User: The target is a DddA-like double-stranded DNA deaminase toxin from Actinoalloteichus.

Target sequence: MHGTHDPAPADEPPQGRPLPHPSNTPWEAAPGTGVAWVAWARDQLPERPRGRGQTTGIILGSSDGSGERMVSGHEPESDLAGLILATSDVFPEHRLRDLAIADVARHVETKLAVRQAEAGVTHTVVVLNNRMCDGLYGCTEAVAAILPRGFSMTVWEPGRSRPTIIEGKAT

Starting nanobody, numbered sequentially along the chain: EVQLVESGGGLVQPGGSLRLSCVGSGRRYLLSSTGWYRQAPGQEPEFLARISPLGRIEYADSVKGRFTISRDLAKSTVYLQMDYLKPEDTAVYYCNAFHPPSKENAWGQGTQVTVSS

Folding the sequences together gives this model.
């Protein structure tokens, strides 16, 4: 396991190391949020005529019930998601792999997965105004590759009567 | 399972500058917050600065304005730029990584910084 070059005792970390700041994200979903809240969130989301425009999501768990908005596109979350997915074996080798990762990394649910994991928030709920992508490089696989085991995300897509629940698989 | 290696410590005159580096690796590194602490002999450890995976930065009041934390995600490296160094800054400087999902901490082996004429 360890070689003969273990550091000298004077190099060991100090005792009683301070813990980092705990997660204080206000968007963590409250248990028991009902279908009526989902309908309200759907009413708040912008329409996407002819399927055009950014995807917008509303994340449950705001203390005032208004939910936080998140839009697709490039943000620090998407850069970090891309790095995580590139080092994951969840997506197969394919000539377009890097482009597909860069694309899926900018999606609302993918960026949310990074925020969720970074904040240590076990469960989130998001309502989207667009369907999640599918196929070889789907959003469900991307979110699962980012979220640790024991974490989950509940995703409500437009027009669906039931959500998709994505369980984390990152170790 | 985060591994950290500090470098850049050494001897410097009062008023001088030094830049510490912390190279991180391991499957949990990308989602870990990375920070710097120091400990002088006989003293309690002191938090200095921290940068989150998404780039949020925090400094201890004692070093604000003199120390700057930064990172290069592509190189998996976090830096601590220390300016206007004083003899009181003499200590072993440690890099720390905290992984919020697992609540695990990783520590580097430390690098000595000595400020004296």
């Amino acid at each position: 396991m360890h070689g003969t070059h273990d550091p000298a005792p004077a190099d060991e970390p100090p005792q009683g190391r301070p813990l980092p700041h705990p997660s204080n994200t206000p968007w963590e979903a409250a248990p028991g949020t009902g279908v009526a809240w989902v309908a309200w969130a759907r009413d708040q989301l912008p329409e996407r005529p002819r399927g055009r425009g950014q995807t917008t999501g509303i994340i449950l768990g705001s203390s005032d019930g208004s939910g936080e908005r998140m839009v697709s596109g490039h943000e620090p979350e998407s850069d970090l998601a891309g790095l995580i997915l590139a080092t994951s074996d969840v997506f197969p080798e394919h000539r377009l792999r890097d482009l597909a990762i860069a694309d899926v990394a900018r999606h609302v649910e993918t960026k949310l997965a990074v925020r969720q994991a970074e904040a240590g928030v076990t469960h989130t709920v998001v309502v989207l105004n667009n369907r999640m992508c599918d196929g070889l490089y789907g959003c469900t696989e991307a979110v699962a590759a980012i979220l640790p085991r024991g974490f989950s995300m509940t995703v409500w897509e437009p027009g669906r009567s039931r959500p998709t629940i994505i369980e984390g698989k990152a170790t | 399972e985060v591994q950290l290696v500090e470098s850049g410590g050494g001897l410097v005159q009062p008023g001088g500058s030094l830049r510490l580096s912390c190279v991180g690796s391991g499957r949990r590194y990308l989602l870990s917050s990375t920070g710097w602490y120091r400990q002088a002999p006989g003293q309690e450890p002191e938090f200095l600065a921290r940068i989150s995976p998404l780039g949020r930065i925090e400094y201890a009041d004692s070093v604000k304005g003199r120390f700057t934390i930064s990172r290069d995600l592509a190189k998996s490296t976090v830096y601590l730029q220390m300016d206007y160094l004083k003899p009181e800054d003499t200590a072993v400087y440690y890099c720390n990584a905290f992984h919020p999902p697992s609540k695990e901490n990783a520590w580097g082996q430390g690098t000595q910084v000595t400020v004296s004429s």

All structures and outcomes here are a model's predictions, untested by experiment.

What does L30M+L54A do to the nanobody in round 1?

Expert: It makes binding much less likely, by the model. In CDR1, L30 rests against target L80, L83 and I84, while L54 in CDR2 meets target P76, E77 and E118. The variant cannot be placed reliably, and either edit could be responsible. The starting design remains the template.

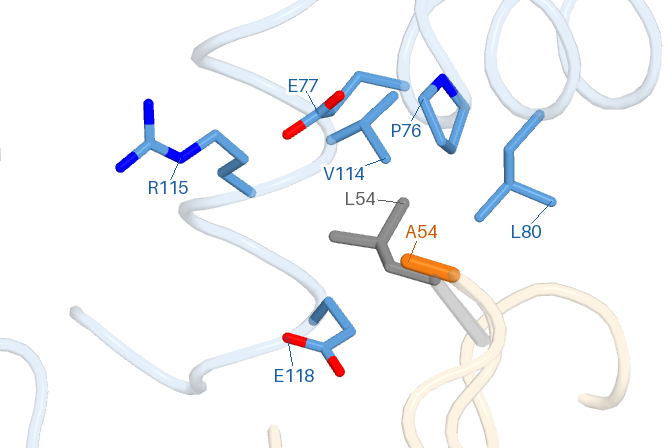
L54A overlaid on the earlier pose near target P76, E77 and E118, with the old side chain gray, the new one orange and target residues blue. Throughout, dashed lines are the polar contacts of just the one model drawn; the text follows the consensus of the predictions, so the two can differ.

User: What about R27Y+E58Y?

Expert: The model finds this less likely to bind, so it is dropped. Binder position 27 trades a hydrogen bond with target T171 for one to the I146 backbone, plus contact with I84 and A170. Position 58 in CDR2 stays off the interface. The nanobody moves and gains other contacts, leaving the decline unexplained.

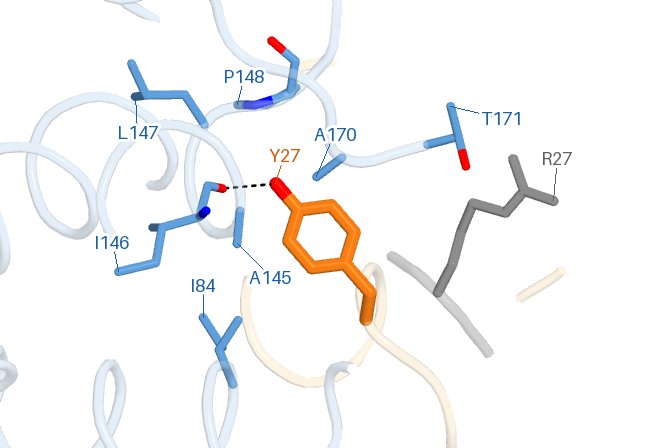
R27Y near target I84, I146 and T171, with the old binder overlaid on the new pose.

User: How does F98Y+N105S fare in CDR3?

Expert: Predicted binding is about as likely as before. With the nanobody repositioned, Y98 reaches target P18 and H21, where F98 had no lasting partner, while binder position 105 stays free. The added contact brings no evident benefit, and the template stays.

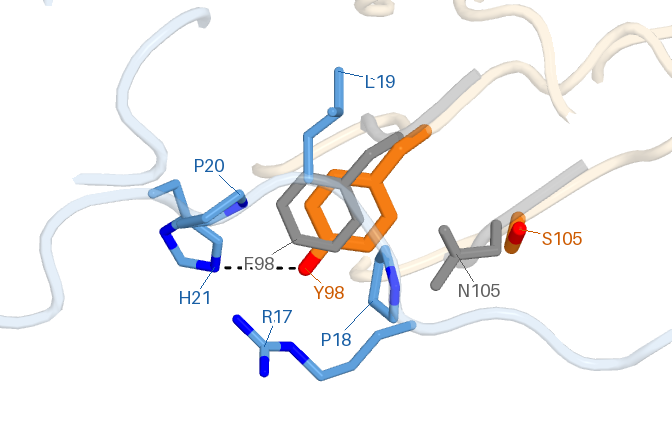
F98Y+N105S with target P18 and H21.

User: And L30Y+L54I+P100A+P101Y in round 4?

Expert: This is far less likely to bind, by the model, and is set aside. The template's CDR3 sets P100 against target E118 and P101 against target A117, P148 and F151. No dependable complex emerges. Losing the prolines may loosen the loop, but both replaced leucines also sit at the interface.

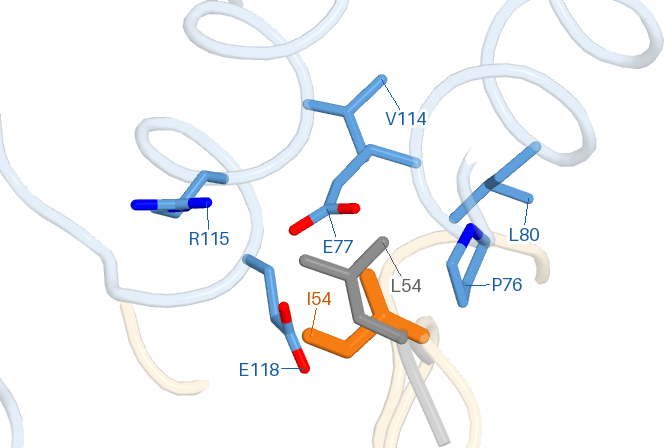
L54I among target P76, E77, L80 and E118.

User: What happens with L31H+L54Y?

Expert: The modelled chance of binding falls sharply, so the template holds. Its L31 lies against target I84 and E118, and its L54 also meets E118. The variant has no trustworthy placement; perhaps rigid, more polar rings fit these helices poorly.

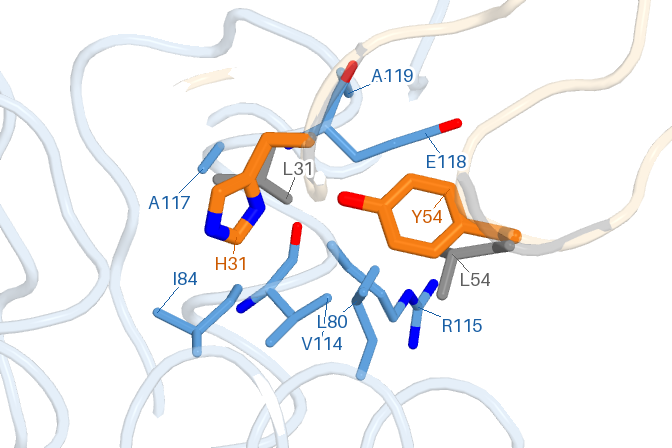
L31H+L54Y overlaid on the earlier pose near target L80, I84 and E118.

User: What does S33D+S52R do?

Expert: It makes the nanobody more likely to bind, by the model, and becomes the template. Binder S52 only grazed target E118, whereas the long, positive R52 lies along it, forms a salt bridge and hydrogen-bonds to its backbone. Binder D33 just brushes target H21. As the nanobody resettles, its L54 gains a backbone hydrogen bond to E118 and its R56 loses a salt bridge there. Arginine plausibly drives the gain, though neither edit is tested alone.

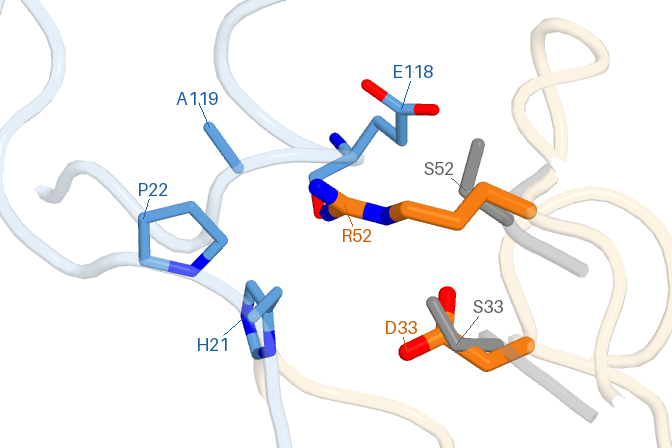
S33D+S52R with target H21 and E118.

User: How about N96D+F98R in round 7?

Expert: Binding becomes less likely in the model, and neither edit is kept. These CDR3 positions lose light contacts with target P18 and H21. Binder L54 also loses its backbone hydrogen bond to target E118, so the new charges may act by displacing the nanobody.

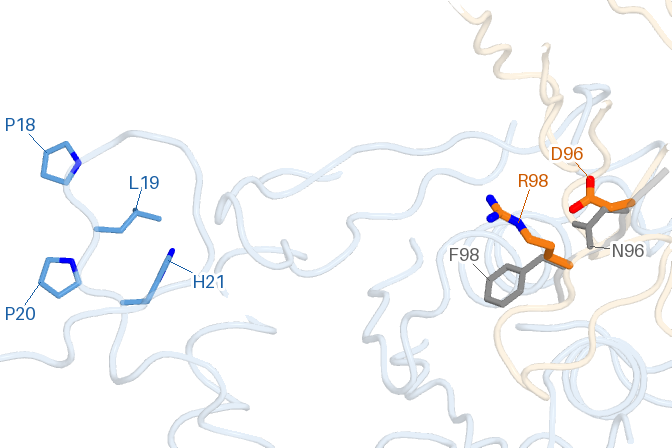
N96D+F98R beside target P18 and H21.

User: And L54N+F98V?

Expert: The model rates it much less likely to bind, leaving the template unchanged. Binder L54 nestles among target P76, E77, L80, V114, R115 and E118, while binder F98 merely skims target H21. The variant's position is uncertain, but polar asparagine may be a poor substitute in leucine's niche.

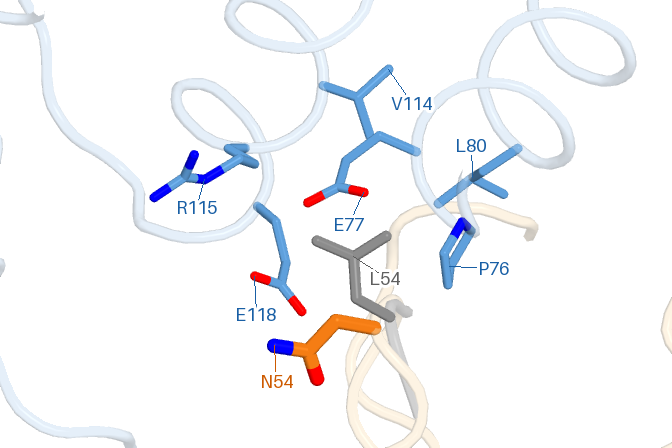
L54N overlaid on the earlier pose among target L80, V114 and E118.

User: What comes of R27A+L30M+R50F+R52L?

Expert: A design far less likely to bind, by the model, which is discarded. It removes binder R27's salt bridge to target D89 and hydrogen bond to T171, along with binder R52's polar bonds to E118. Binder L30 also touched the target, whereas R50 had no regular partner. No reliable complex appears, possibly because those charge pairs are gone.

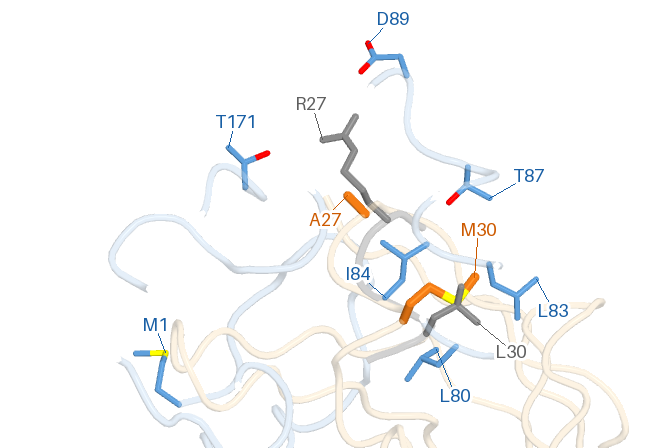
R27A+L30M with target L83, D89 and T171.

User: Round 10 is P53A+F98D. How does it fare?

Expert: Its predicted likelihood of binding is much lower, so the template stands. Binder P53 leans on target E118 and may shape CDR2 for its neighbours R52 and L54. Without a credible placement, its loss cannot be separated from the new charge at binder position 98.

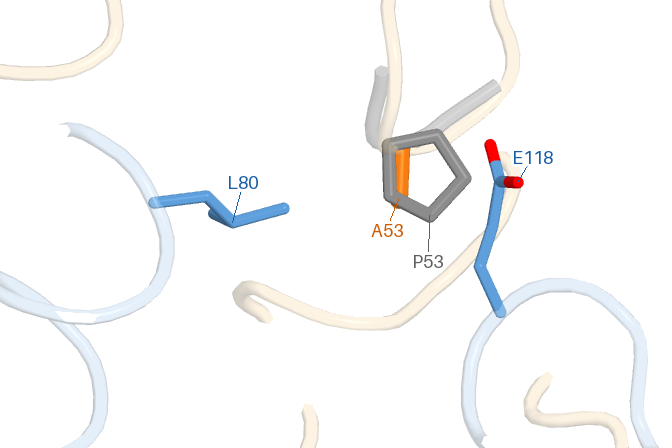
P53A overlaid on the earlier pose beside target L80 and E118.

User: What about R28G+R52K?

Expert: By the model, this pair is much less likely to bind, and it is not adopted. Binder G28 loses arginine's hydrogen bond to the target T171 backbone, and binder K52 only grazes target P22 and E118. Lysine keeps the charge but not the bonds, suggesting that arginine's broad guanidinium group matters.

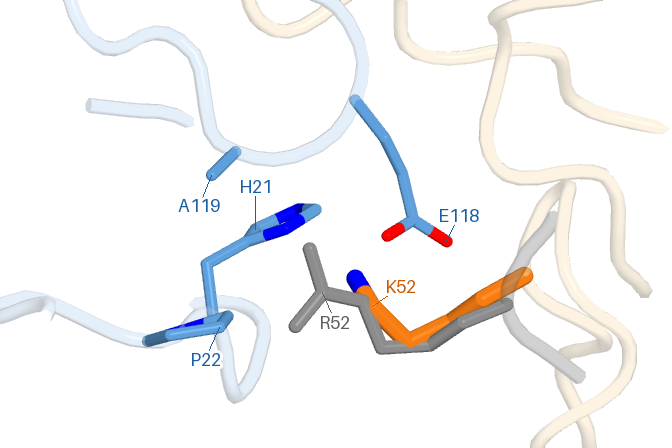
R52K near target P22 and E118.

User: And R28K+L31A?

Expert: Binding is predicted to be far less likely, and the template is retained. Its R28 bonds to target T171, and its L31 covers target I84 and A117. The model cannot settle on a complex. Alanine may be too short to cover that nonpolar patch, though lysine could contribute.

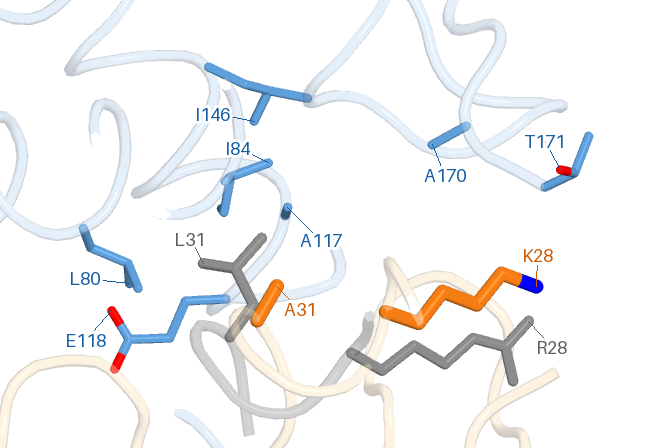
R28K+L31A with target I84, A117 and T171.

User: What does L30H+H99Y+P100S+S102T do in round 13?

Expert: The model judges it more likely to bind, and all four edits enter the template. Binder H30 keeps target L80 and L83 but loses I84. In CDR3, Y99 brushes target P148, S100 skims target E118, A119 and G120, and T102 stays free. The nanobody adjusts, resting its R27 against target D89. These modest changes do not clearly explain the gain.

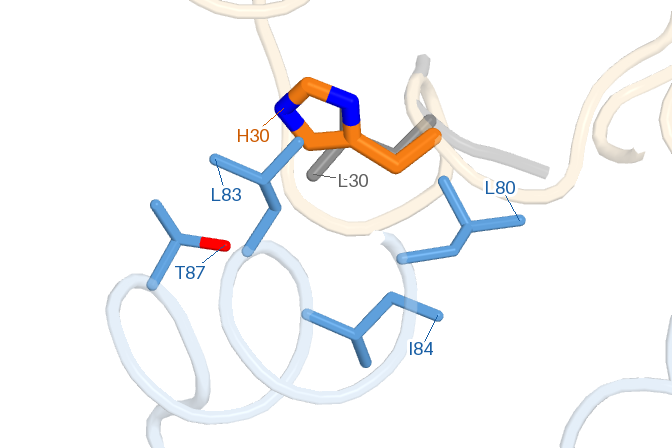
L30H beside target L80, L83 and I84.

User: How about R50N+F98E?

Expert: This is more likely to bind, by the model, and takes over as the template. Binder R50 and F98 both lay against target H21 after round 13, R50 with a hydrogen bond; neither replacement holds a contact. Binder H30 loses target L80, while binder S100 and P101 settle onto target E118 and A117. Releasing H21 may let CDR3 sit better.

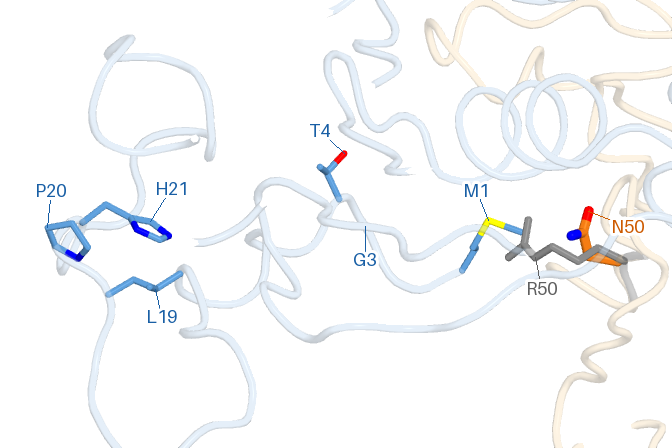
R50N with target L19, P20 and H21.

User: What happens with L31A+P101L?

Expert: The predicted chance of binding drops steeply, so both edits are left behind. Binder L31 spans target I84, A117 and E118, and binder P101 fits against target A117, P148 and F151. The variant finds no convincing position, perhaps because one or both patches need the original shape.

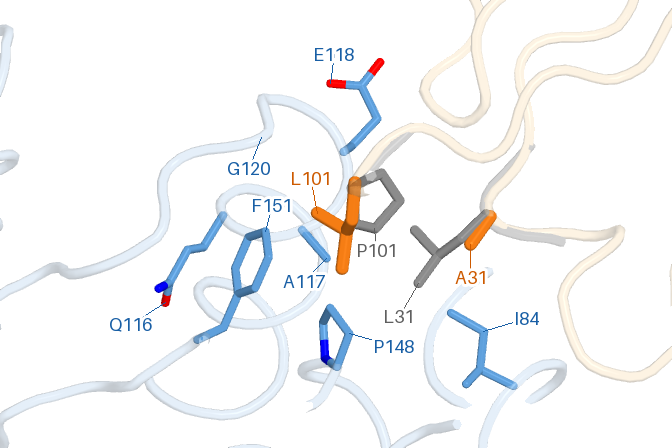
L31A+P101L overlaid on the earlier pose near target I84, A117, P148 and F151.

User: And R27Y+R28L+N50L+R52H?

Expert: That is much less likely to bind, according to the model, and the template stays. Binder Y27 reaches target I146, A170 and T171 but gives up the D89 salt bridge. Binder L28 and H52 lose the bonds to target T171 and E118, and binder position 50 remains unengaged. New CDR3 contacts apparently cannot compensate.

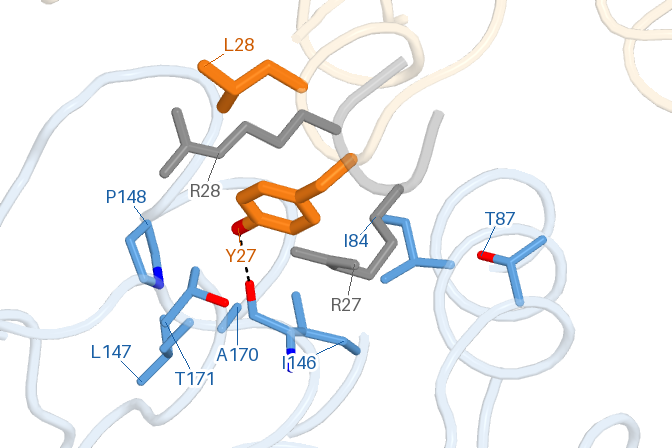
R27Y+R28L near target I146, A170 and T171.

User: Which design is best overall, and what does this target want?

Expert: The round 14 template, carrying L30H+S33D+R50N+S52R+F98E+H99Y+P100S+S102T, is far more likely to bind than the start, by the model.

Its sequence: EVQLVESGGGLVQPGGSLRLSCVGSGRRYHLSDTGWYRQAPGQEPEFLANIRPLGRIEYADSVKGRFTISRDLAKSTVYLQMDYLKPEDTAVYYCNAEYSPTKENAWGQGTQVTVSS

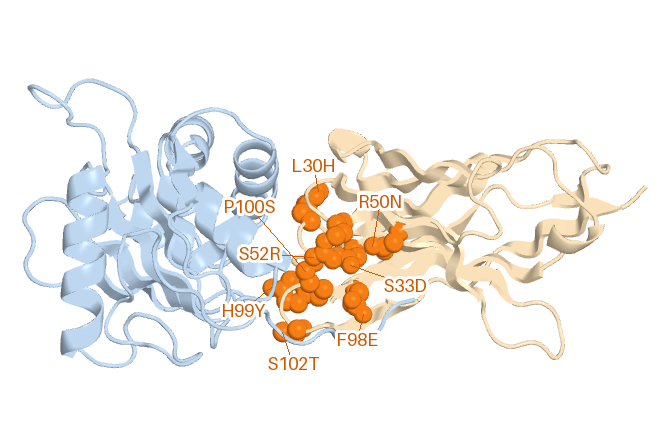
The final complex, with the target pale blue, the binder pale orange and side chains changed from the start as orange spheres.

The predictions favor an interface centred on target E118, with the binder's R52 supplying a salt bridge and a hydrogen bond to its backbone, and the binder's L31, P53, L54 and S100 gathered around it. They favor leucines at binder positions 31 and 54 against the target helices, proline at 101 against target A117, P148 and F151, and arginines at 27 and 28 to reach target D89 and T171. Binder H30 and framework L73 cover target L83, while contact with target H21 appears dispensable.

The predictions argue against replacing those arginines, leucines or prolines, even with lysine for arginine or isoleucine for leucine. Every round combines edits, so each of these preferences remains an inference.